Designing a minibinder against a cupin domain protein

The target is an (S)-ureidoglycine aminohydrolase cupin domain-containing protein from Actinomycetes.

Target sequence: MTDHLLAPNAVLQGADVALADNPLAPEDVVAGSPRSGIVSLAAVGDTEVGVWELGVGVVQDTEVDEAFVVLSGEATVDFADGTPSLELRAGSIGRLAAGARTTWTVRETLRKVYVA

Starting binder sequence: DEAAEIRRYARLFRRVVAEARRTMPPESYERVIRDFERQFAEVLEAGTARAFRRFFRRLLRPQYLRKILLEVEAQ

This is the structural model for those sequences.
Amino acid sequence: MTDHLLAPNAVLQGADVALADNPLAPEDVVAGSPRSGIVSLAAVGDTEVGVWELGVGVVQDTEVDEAFVVLSGEATVDFADGTPSLELRAGSIGRLAAGARTTWTVRETLRKVYVA
Amino acid sequence: DEAAEIRRYARLFRRVVAEARRTMPPESYERVIRDFERQFAEVLEAGTARAFRRFFRRLLRPQYLRKILLEVEAQ
Repeated sequence: MTDHLLAPNAVLQGADVALADNPLAPEDVVAGSPRSGIVSLAAVGDTEVGVWELGVGVVQDTEVDEAFVVLSGEATVDFADGTPSLELRAGSIGRLAAGARTTWTVRETLRKVYVA
Repeated sequence: DEAAEIRRYARLFRRVVAEARRTMPPESYERVIRDFERQFAEVLEAGTARAFRRFFRRLLRPQYLRKILLEVEAQ
């Protein structure tokens, strides 16, 4: 909600951050009953730093420009345009292009820190 | 110019809220949209294009709202 959950000169443990509900449109849930959460932690310059989570299931999305670091979980991201899939696990650092049409197959609830 | 950009953002947010009200389950709408409406009031008071651009980056993070924005802009 606010830009101040992560104050300057402070630290949070990403695994412990409480997330707000991030409702999914039913037509974008391809399989399972995944829930998603998201929270904004801070603005750094013109970017936003936050935490996002998606539960086990298959979900479609259209992405925004972002970089991210996976904290935990396991998922495959497939791209409609034939771009090679991403295999994500703890420690993965990735980038998504604005407008990319993706399908996330989440095998273990995936939590990531994003910068966008 | 900056004023025109601000007016465009204000119109766009109003359209996103209207579409969210029509398409989201009422409980989800209250939980998601209420907070953004409060934030938008603060952004209006700040009155800068930068504040609006930052607000819209936050607004685009929830998947449902991003989907609505893309649909609204296609019209």

All structures and outcomes here are computed predictions, and no affinity has been measured.

Q: What happens when the binder has aspartate in place of Ser28, glutamate in place of Asp35, lysine in place of Arg54 and proline in place of Leu60?

A: This variant is predicted to bind much more weakly than the starting design, and it has no reliable placement on the target. Arg54, in the binder's third helix, had rested against target Ala43 and hydrogen-bonded to the Gly45 backbone. The other positions had little or no contact, but proline at 60 could disrupt that same helix. The starting sequence remains the working design.

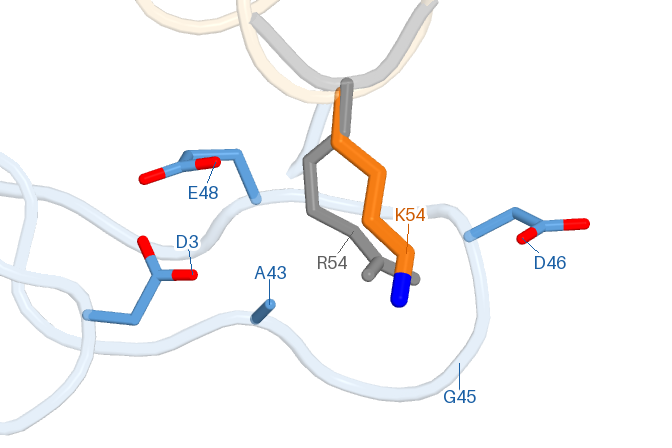
Lysine in place of Arg54, overlaid on the earlier pose near target Ala43 and Gly45, with the old side chain gray, the new one orange and target residues blue. Only one of the repeated predictions is pictured each time, with dashes for its possible hydrogen bonds; only those that persist from model to model count as bonds in the text.

Q: What about methionine in place of Asp35 and threonine in place of Lys67?

A: The pair is predicted to destabilize the complex and is dropped. Binder Asp35 had no lasting contact, whereas Lys67, in the fourth helix, lay against target Ala25 and formed salt bridges with Glu27 and Asp28. Short, neutral threonine cannot make those bridges, a plausible cause, though the variant's pose is too uncertain to check.

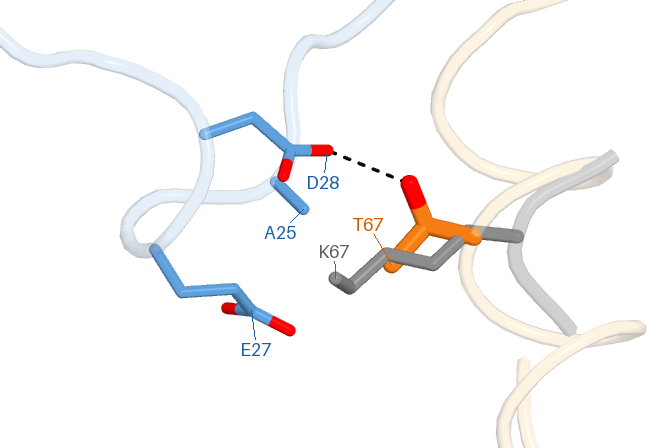
Threonine in place of Lys67, with target Ala25, Glu27 and Asp28.

Q: Suppose the binder takes lysine in place of Arg31, phenylalanine in place of both Arg38 and Arg50, and serine in place of Tyr64?

A: Predicted binding is weaker, with no dependable pose, so the working design stands. Arg31 and Arg38, in the second helix, contributed little direct contact. Arg50, in the third, paired with target Asp46, and Tyr64, in the fourth, leaned on Ala25. Losing either the charge pair or the ring could matter.

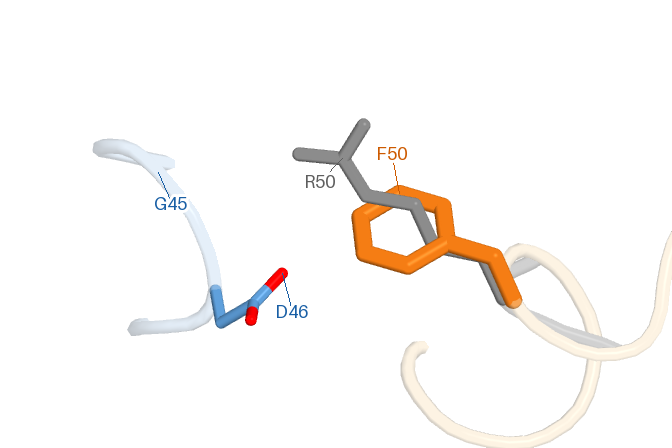
Phenylalanine in place of Arg50, with target Gly45 and Asp46.

Q: How does the binder fare with valine in place of both Arg31 and Leu60, glutamate in place of Arg54 and proline in place of Arg61?

A: It is predicted to bind far more weakly and is set aside. Binder Arg61, at the end of the third helix, had lain across target Ile38 and Tyr114 and formed a salt bridge with Glu66. Proline offers neither that reach nor that charge and may distort the backbone. Without a trustworthy pose, the substitutions' separate effects are unknown.

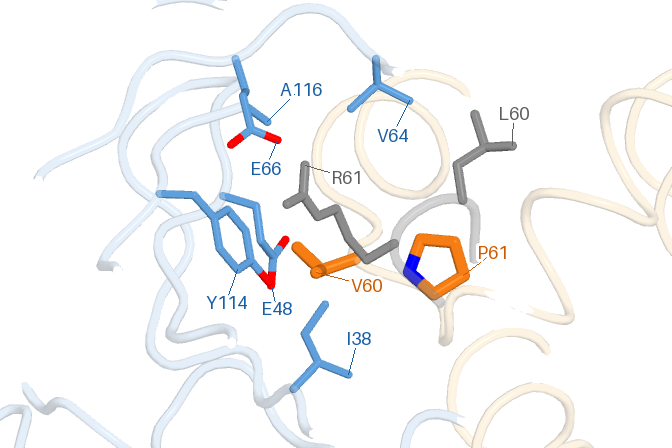
Proline in place of Arg61 and valine in place of Leu60, overlaid on the earlier pose near target Ile38, Val64, Glu66 and Tyr114.

Q: What follows from alanine in place of Val32 and arginine in place of Tyr64?

A: These are predicted to destabilize the complex severely, and neither is kept. Binder Val32, in the second helix, had touched target Pro23, and Tyr64 had touched Ala25 in the same loop. No clear pose emerges, but a smaller side chain and a charged one probably cover this nonpolar stretch poorly.

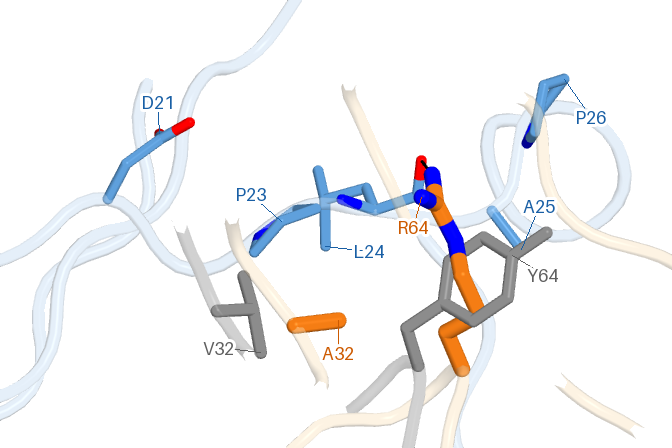
Arginine in place of Tyr64 and alanine in place of Val32, with target Pro23 and Ala25.

Q: And glutamate in place of Arg54, isoleucine in place of Arg58, tryptophan in place of Leu60 and lysine in place of Arg61?

A: Much weaker binding is predicted, with no settled position on the target, and the variant is discarded. All of these lie in the binder's third helix. Isoleucine cannot reproduce the salt bridge from Arg58 to target Glu48, and glutamate at 54 adds negative charge near that acid. Either may contribute, as may the other changes.

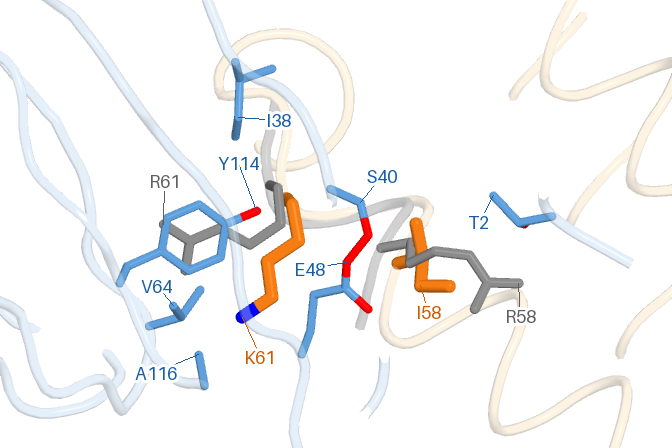
Lysine in place of Arg61 and isoleucine in place of Arg58, with target Ile38, Glu48 and Tyr114.

Q: What does tryptophan in place of Tyr64 do by itself?

A: It is predicted to stabilize the complex, and this variant becomes the working design. Tyrosine packed only against target Ala25, while tryptophan spreads over Pro23, Leu24, Ala25 and Pro26. The broader ring probably suits this shelf of nonpolar residues. Binder Ser28 also settles against Pro23, although Arg61 loses target Ile38 and Gln63 loses a backbone hydrogen bond to Asn22.

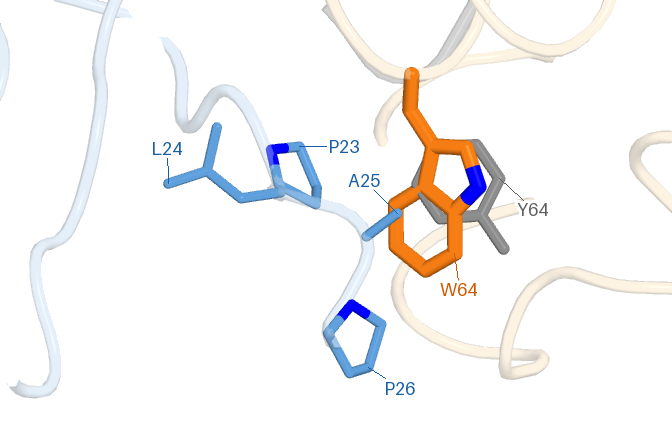
Tryptophan in place of Tyr64, with target Pro23, Leu24, Ala25 and Pro26.

Q: What about tryptophan in place of Arg66 and alanine in place of Leu70?

A: The variant is predicted to bind much more weakly, and it is not adopted. In the binder's fourth helix, Arg66 had formed a salt bridge with target Asp61 and a hydrogen bond to the Thr62 backbone, while Leu70 rested on Thr62. The new pose is unreliable, but tryptophan cannot pair charges and alanine offers little surface, so the hold on this strand is probably lost.

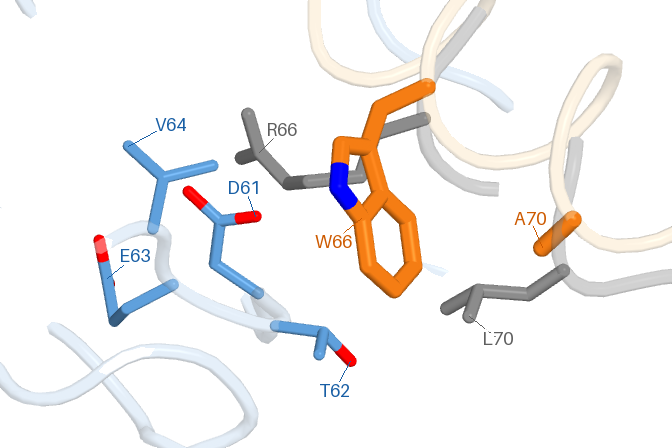
Tryptophan in place of Arg66 and alanine in place of Leu70, with target Asp61, Thr62 and Val64.

Q: How do phenylalanine in place of Pro62 and lysine in place of Arg66 turn out?

A: Together they are predicted to tighten binding, and both enter the working design. Pro62, in the loop before the binder's fourth helix, only grazed the target, whereas phenylalanine sits against target Asn22 and Ile38. Lysine keeps the bonds to Asp61 and Thr62, though with less packing. Binder Arg61 and Gln63 recover their contacts with Ile38 and Asn22. The added ring is a plausible source of the gain, but it is not tested alone.

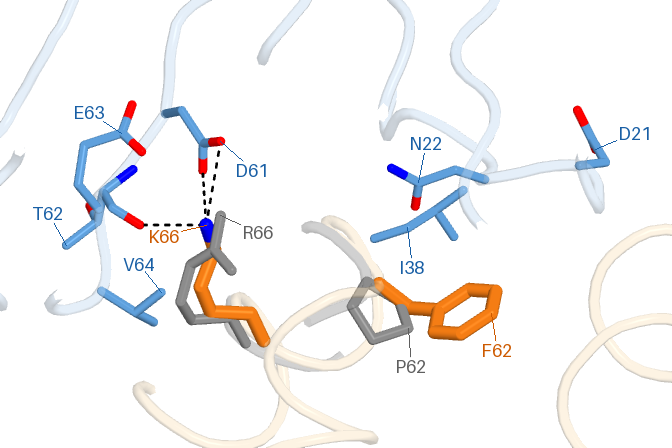
Lysine in place of Arg66 and phenylalanine in place of Pro62, with target Asn22, Ile38, Asp61 and Thr62.

Q: Now take phenylalanine in place of Leu60, tyrosine in place of Arg61, leucine in place of Lys66 and glycine in place of Lys67. What results?

A: The complex is predicted to be far less stable, so the working design is unchanged. Phenylalanine touches target Val64 as leucine did. Tyrosine adds packing on Val64 and Ala116, and hydrogen-bonds to Glu66 where arginine made a salt bridge. Leucine and glycine, however, give up the salt bridges to target Asp61, Glu27 and Asp28. The extra packing seems unable to repay so much lost charge pairing.

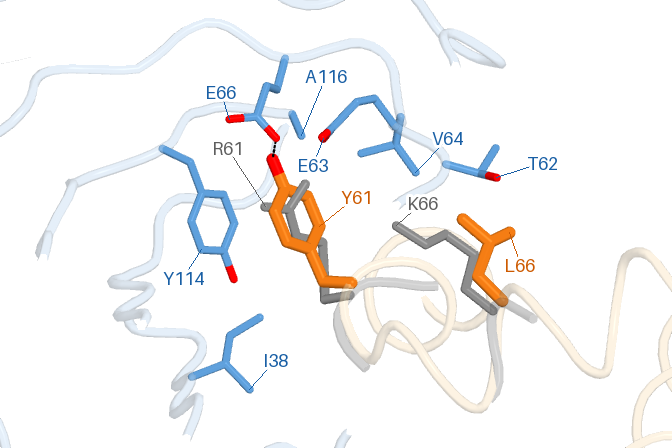
Tyrosine in place of Arg61 and leucine in place of Lys66, with target Ile38, Thr62, Glu66 and Tyr114.

Q: What comes of alanine in place of Val43, methionine in place of Arg61, and arginine in place of both Lys66 and Leu70?

A: This variant is predicted to bind more tightly and takes over as the working design. Methionine gives up the salt bridge to target Glu66 but packs against Ile38, Val64, Tyr114 and Ala116, and it removes a positive charge near Lys112. A flexible, nonpolar chain plausibly fits this patch well. Binder Arg70 adds hydrogen bonds to the backbone of target Thr62 and Glu63, Arg66 keeps the bonds lysine made, and position 43 in the second helix stays out of contact. The credit cannot be divided among them.

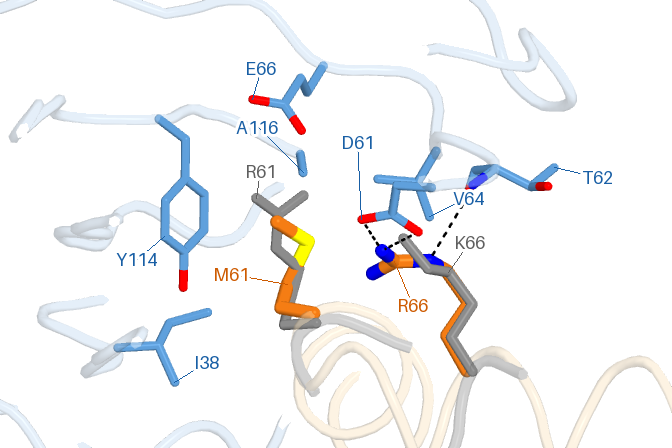
Methionine in place of Arg61 and arginine in place of Lys66, with target Ile38, Asp61, Val64, Tyr114 and Ala116.

Q: What happens with histidine in place of Met24, tryptophan in place of Leu60, tyrosine in place of Met61 and methionine in place of Trp64?

A: They are predicted to destabilize the complex greatly and are left behind. The new rings at binder positions 60 and 61 do engage the target, tryptophan at Val64 and tyrosine across methionine's patch and Glu66. But histidine, in a binder loop, loses target Pro23, and methionine at 64 merely brushes the shelf that tryptophan covered. Uncovering that shelf is a likely cost.

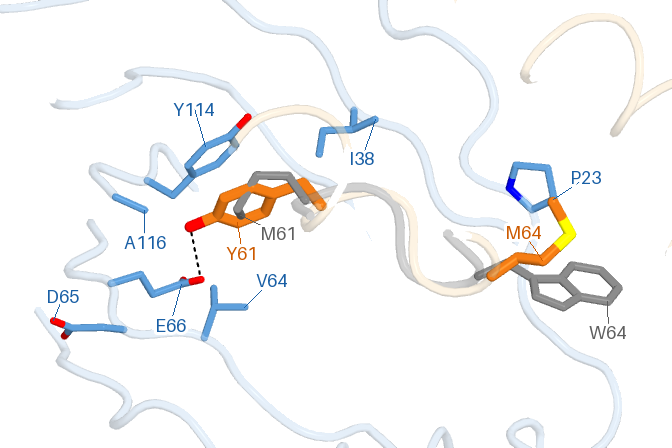
Tyrosine in place of Met61 and methionine in place of Trp64, with target Pro23, Ile38, Glu66 and Tyr114.

Q: And arginine in place of Met61 with asparagine in place of Gln63?

A: Binding is predicted to weaken, so neither is retained. Arginine regains the salt bridge to target Glu66, but it leaves Val64 and Ala116 and again brings positive charge near Lys112. At the start of the binder's fourth helix, the shorter asparagine trades glutamine's hydrogen bonds to target Ala25 and Asp28 for new ones to Asn22 and Asp61. Either exchange could account for the decline.

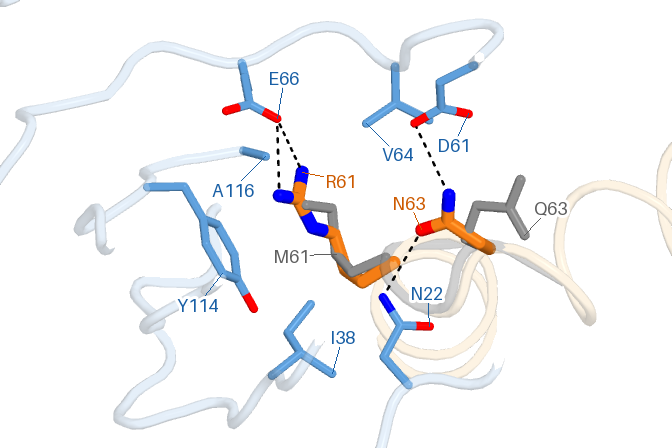
Asparagine in place of Gln63 and arginine in place of Met61, with target Asn22, Ile38, Asp61 and Glu66.

Q: How about tyrosine in place of Arg58, valine in place of Met61, phenylalanine in place of Trp64 and asparagine in place of Lys67?

A: The prediction is for far weaker binding, without a credible pose, and the working design stays. The binder loses the charges that paired with target Glu48, Glu27 and Asp28, and has smaller side chains for both nonpolar patches. The losses may well compound.

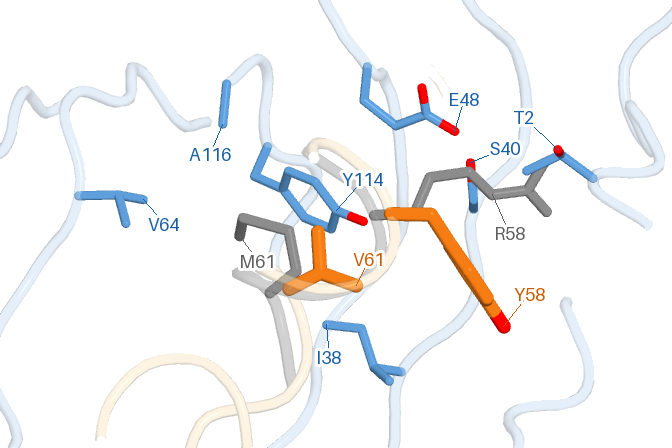
Valine in place of Met61 and tyrosine in place of Arg58, with target Ile38, Glu48 and Tyr114.

Q: What is the effect of lysine in place of Arg31 and isoleucine in place of Met61?

A: This pair is predicted to bind more weakly and is not carried forward. Lysine turns a glancing contact with target Asp21 into a salt bridge. Isoleucine keeps Ile38 and Tyr114 and touches Glu48, but misses Val64 and Ala116. That suggests the patch needs methionine's length and flexibility as well as its nonpolar character, though lysine's part is not separated.

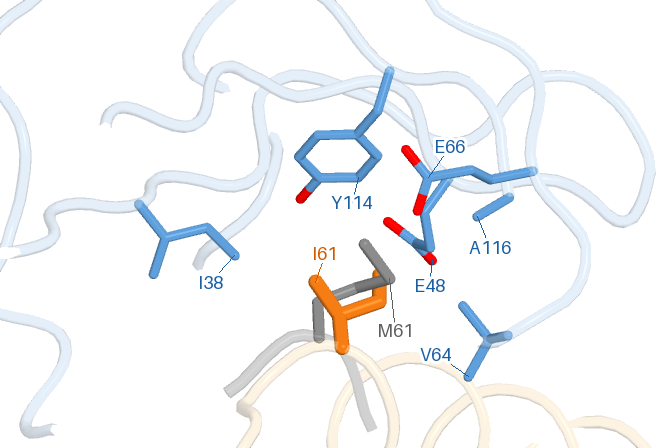
Isoleucine in place of Met61, with target Ile38, Glu48, Val64, Tyr114 and Ala116.

Q: What about glutamine in place of Leu60 and lysine in place of Arg70?

A: Predicted binding is about the same, and the working design is kept. Glutamine lies more fully against target Val64, while lysine drops arginine's contacts with Thr62 and Glu63. The changes may offset each other, or Arg70's hydrogen bonds may be worth little.

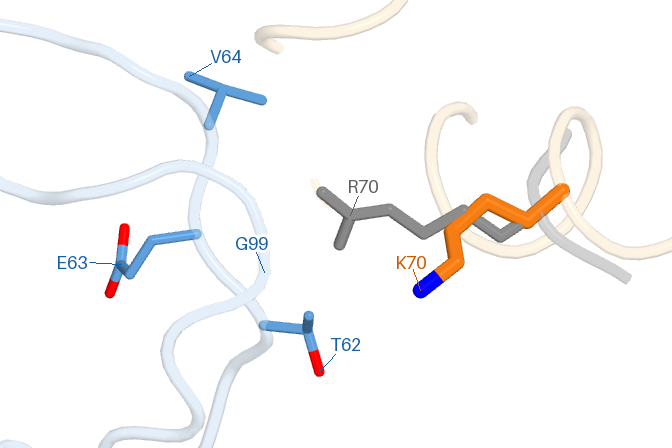
Lysine in place of Arg70, with target Thr62 and Glu63.

Q: What does glutamate in place of the binder's Pro26 do?

A: The predicted stability of the complex is essentially unchanged, and the substitution is not taken up. Neither side chain, early in the second helix, makes lasting contact with the target, which probably explains the tolerance.

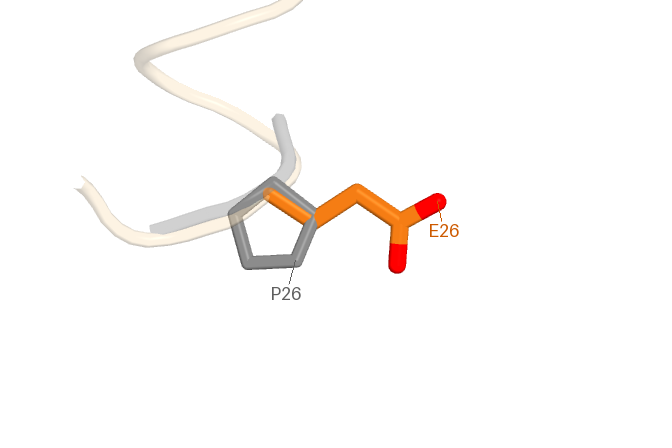
Glutamate in place of binder Pro26, with no target residue near enough to draw.

Q: Suppose the binder has tyrosine in place of Arg58, leucine in place of Phe62, methionine in place of Trp64 and lysine in place of Arg70?

A: It is predicted to bind much more weakly, with no convincing pose, and is passed over. Lysine at 70 was tolerated in an earlier variant, so suspicion falls more on the others, particularly the loss of Arg58's salt bridge to target Glu48 and of Trp64's broad ring.

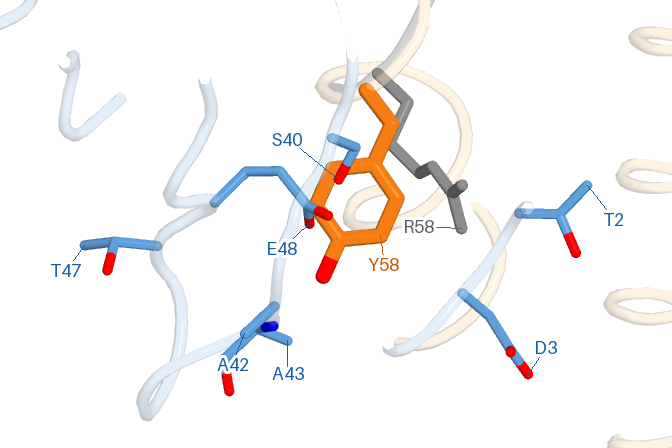
Tyrosine in place of Arg58, overlaid on the earlier pose near target Thr2 and Glu48.

Q: And glutamate in place of Arg54 with leucine in place of Phe62?

A: The variant is predicted to bind about as tightly as the working design, which stays. Glutamate loses arginine's bonds to target Asp3 and Glu48 and hardly reaches Ala43, and binder Arg58 also loses its bridge to Glu48. Leucine holds Ile38 but not Asn22. The contacts do not explain why this costs so little. It does caution against blaming position 54 or 62 alone for earlier declines, or treating the Glu48 bridge as essential.

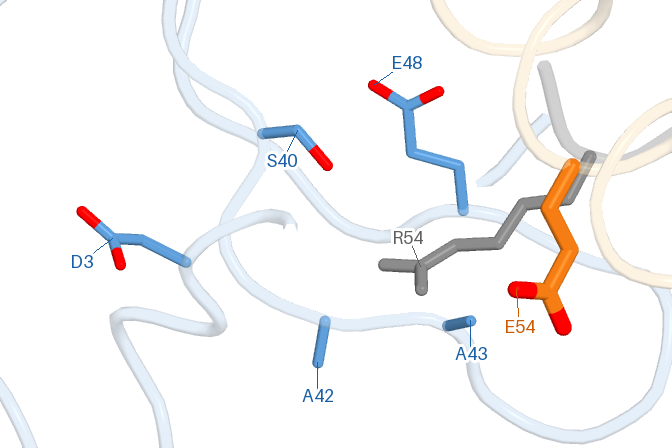
Glutamate in place of Arg54, with target Asp3, Ala43 and Glu48.

Q: Which design comes out best overall?

A: It is the working design with alanine in place of Val43, methionine in place of Arg61, phenylalanine in place of Pro62, tryptophan in place of Tyr64 and arginine in place of Leu70. It is predicted to bind far more tightly than the starting design, and its interface is modelled with confidence.

Final binder sequence: DEAAEIRRYARLFRRVVAEARRTMPPESYERVIRDFERQFAEALEAGTARAFRRFFRRLLMFQWLRKILREVEAQ

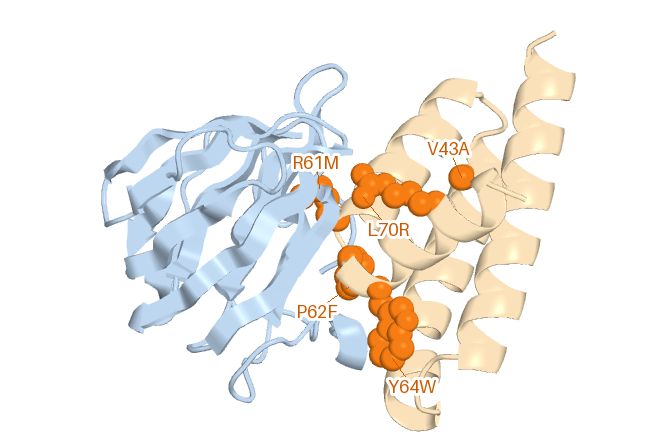
The whole final complex, with the target pale blue, the binder pale orange and side chains that differ from the start as orange spheres.

Q: What does this target want from a binder?

A: The predictions favor nonpolar packing on two patches, flanked by positive charge. The clearest preference is for tryptophan at binder position 64, over target Pro23 to Pro26. They also favor methionine at 61 against target Ile38, Val64, Tyr114 and Ala116, with phenylalanine or perhaps leucine at 62 beside Ile38.

Around these, the better-predicted designs have arginine or lysine at 66 for target Asp61, lysine at 67 for Glu27 and Asp28, and arginines at 50 and 58 facing Asp46 and Glu48. They also keep Val32 on target Pro23 and Gln63 hydrogen-bonded along the same loop. Binder positions 26, 54 and 70 appear more forgiving.

The predictions argue against shrinking the side chain at 64, putting proline in the third helix, or removing the positive charges at 58, 66 and 67, although those warnings all come from variants with several substitutions at once.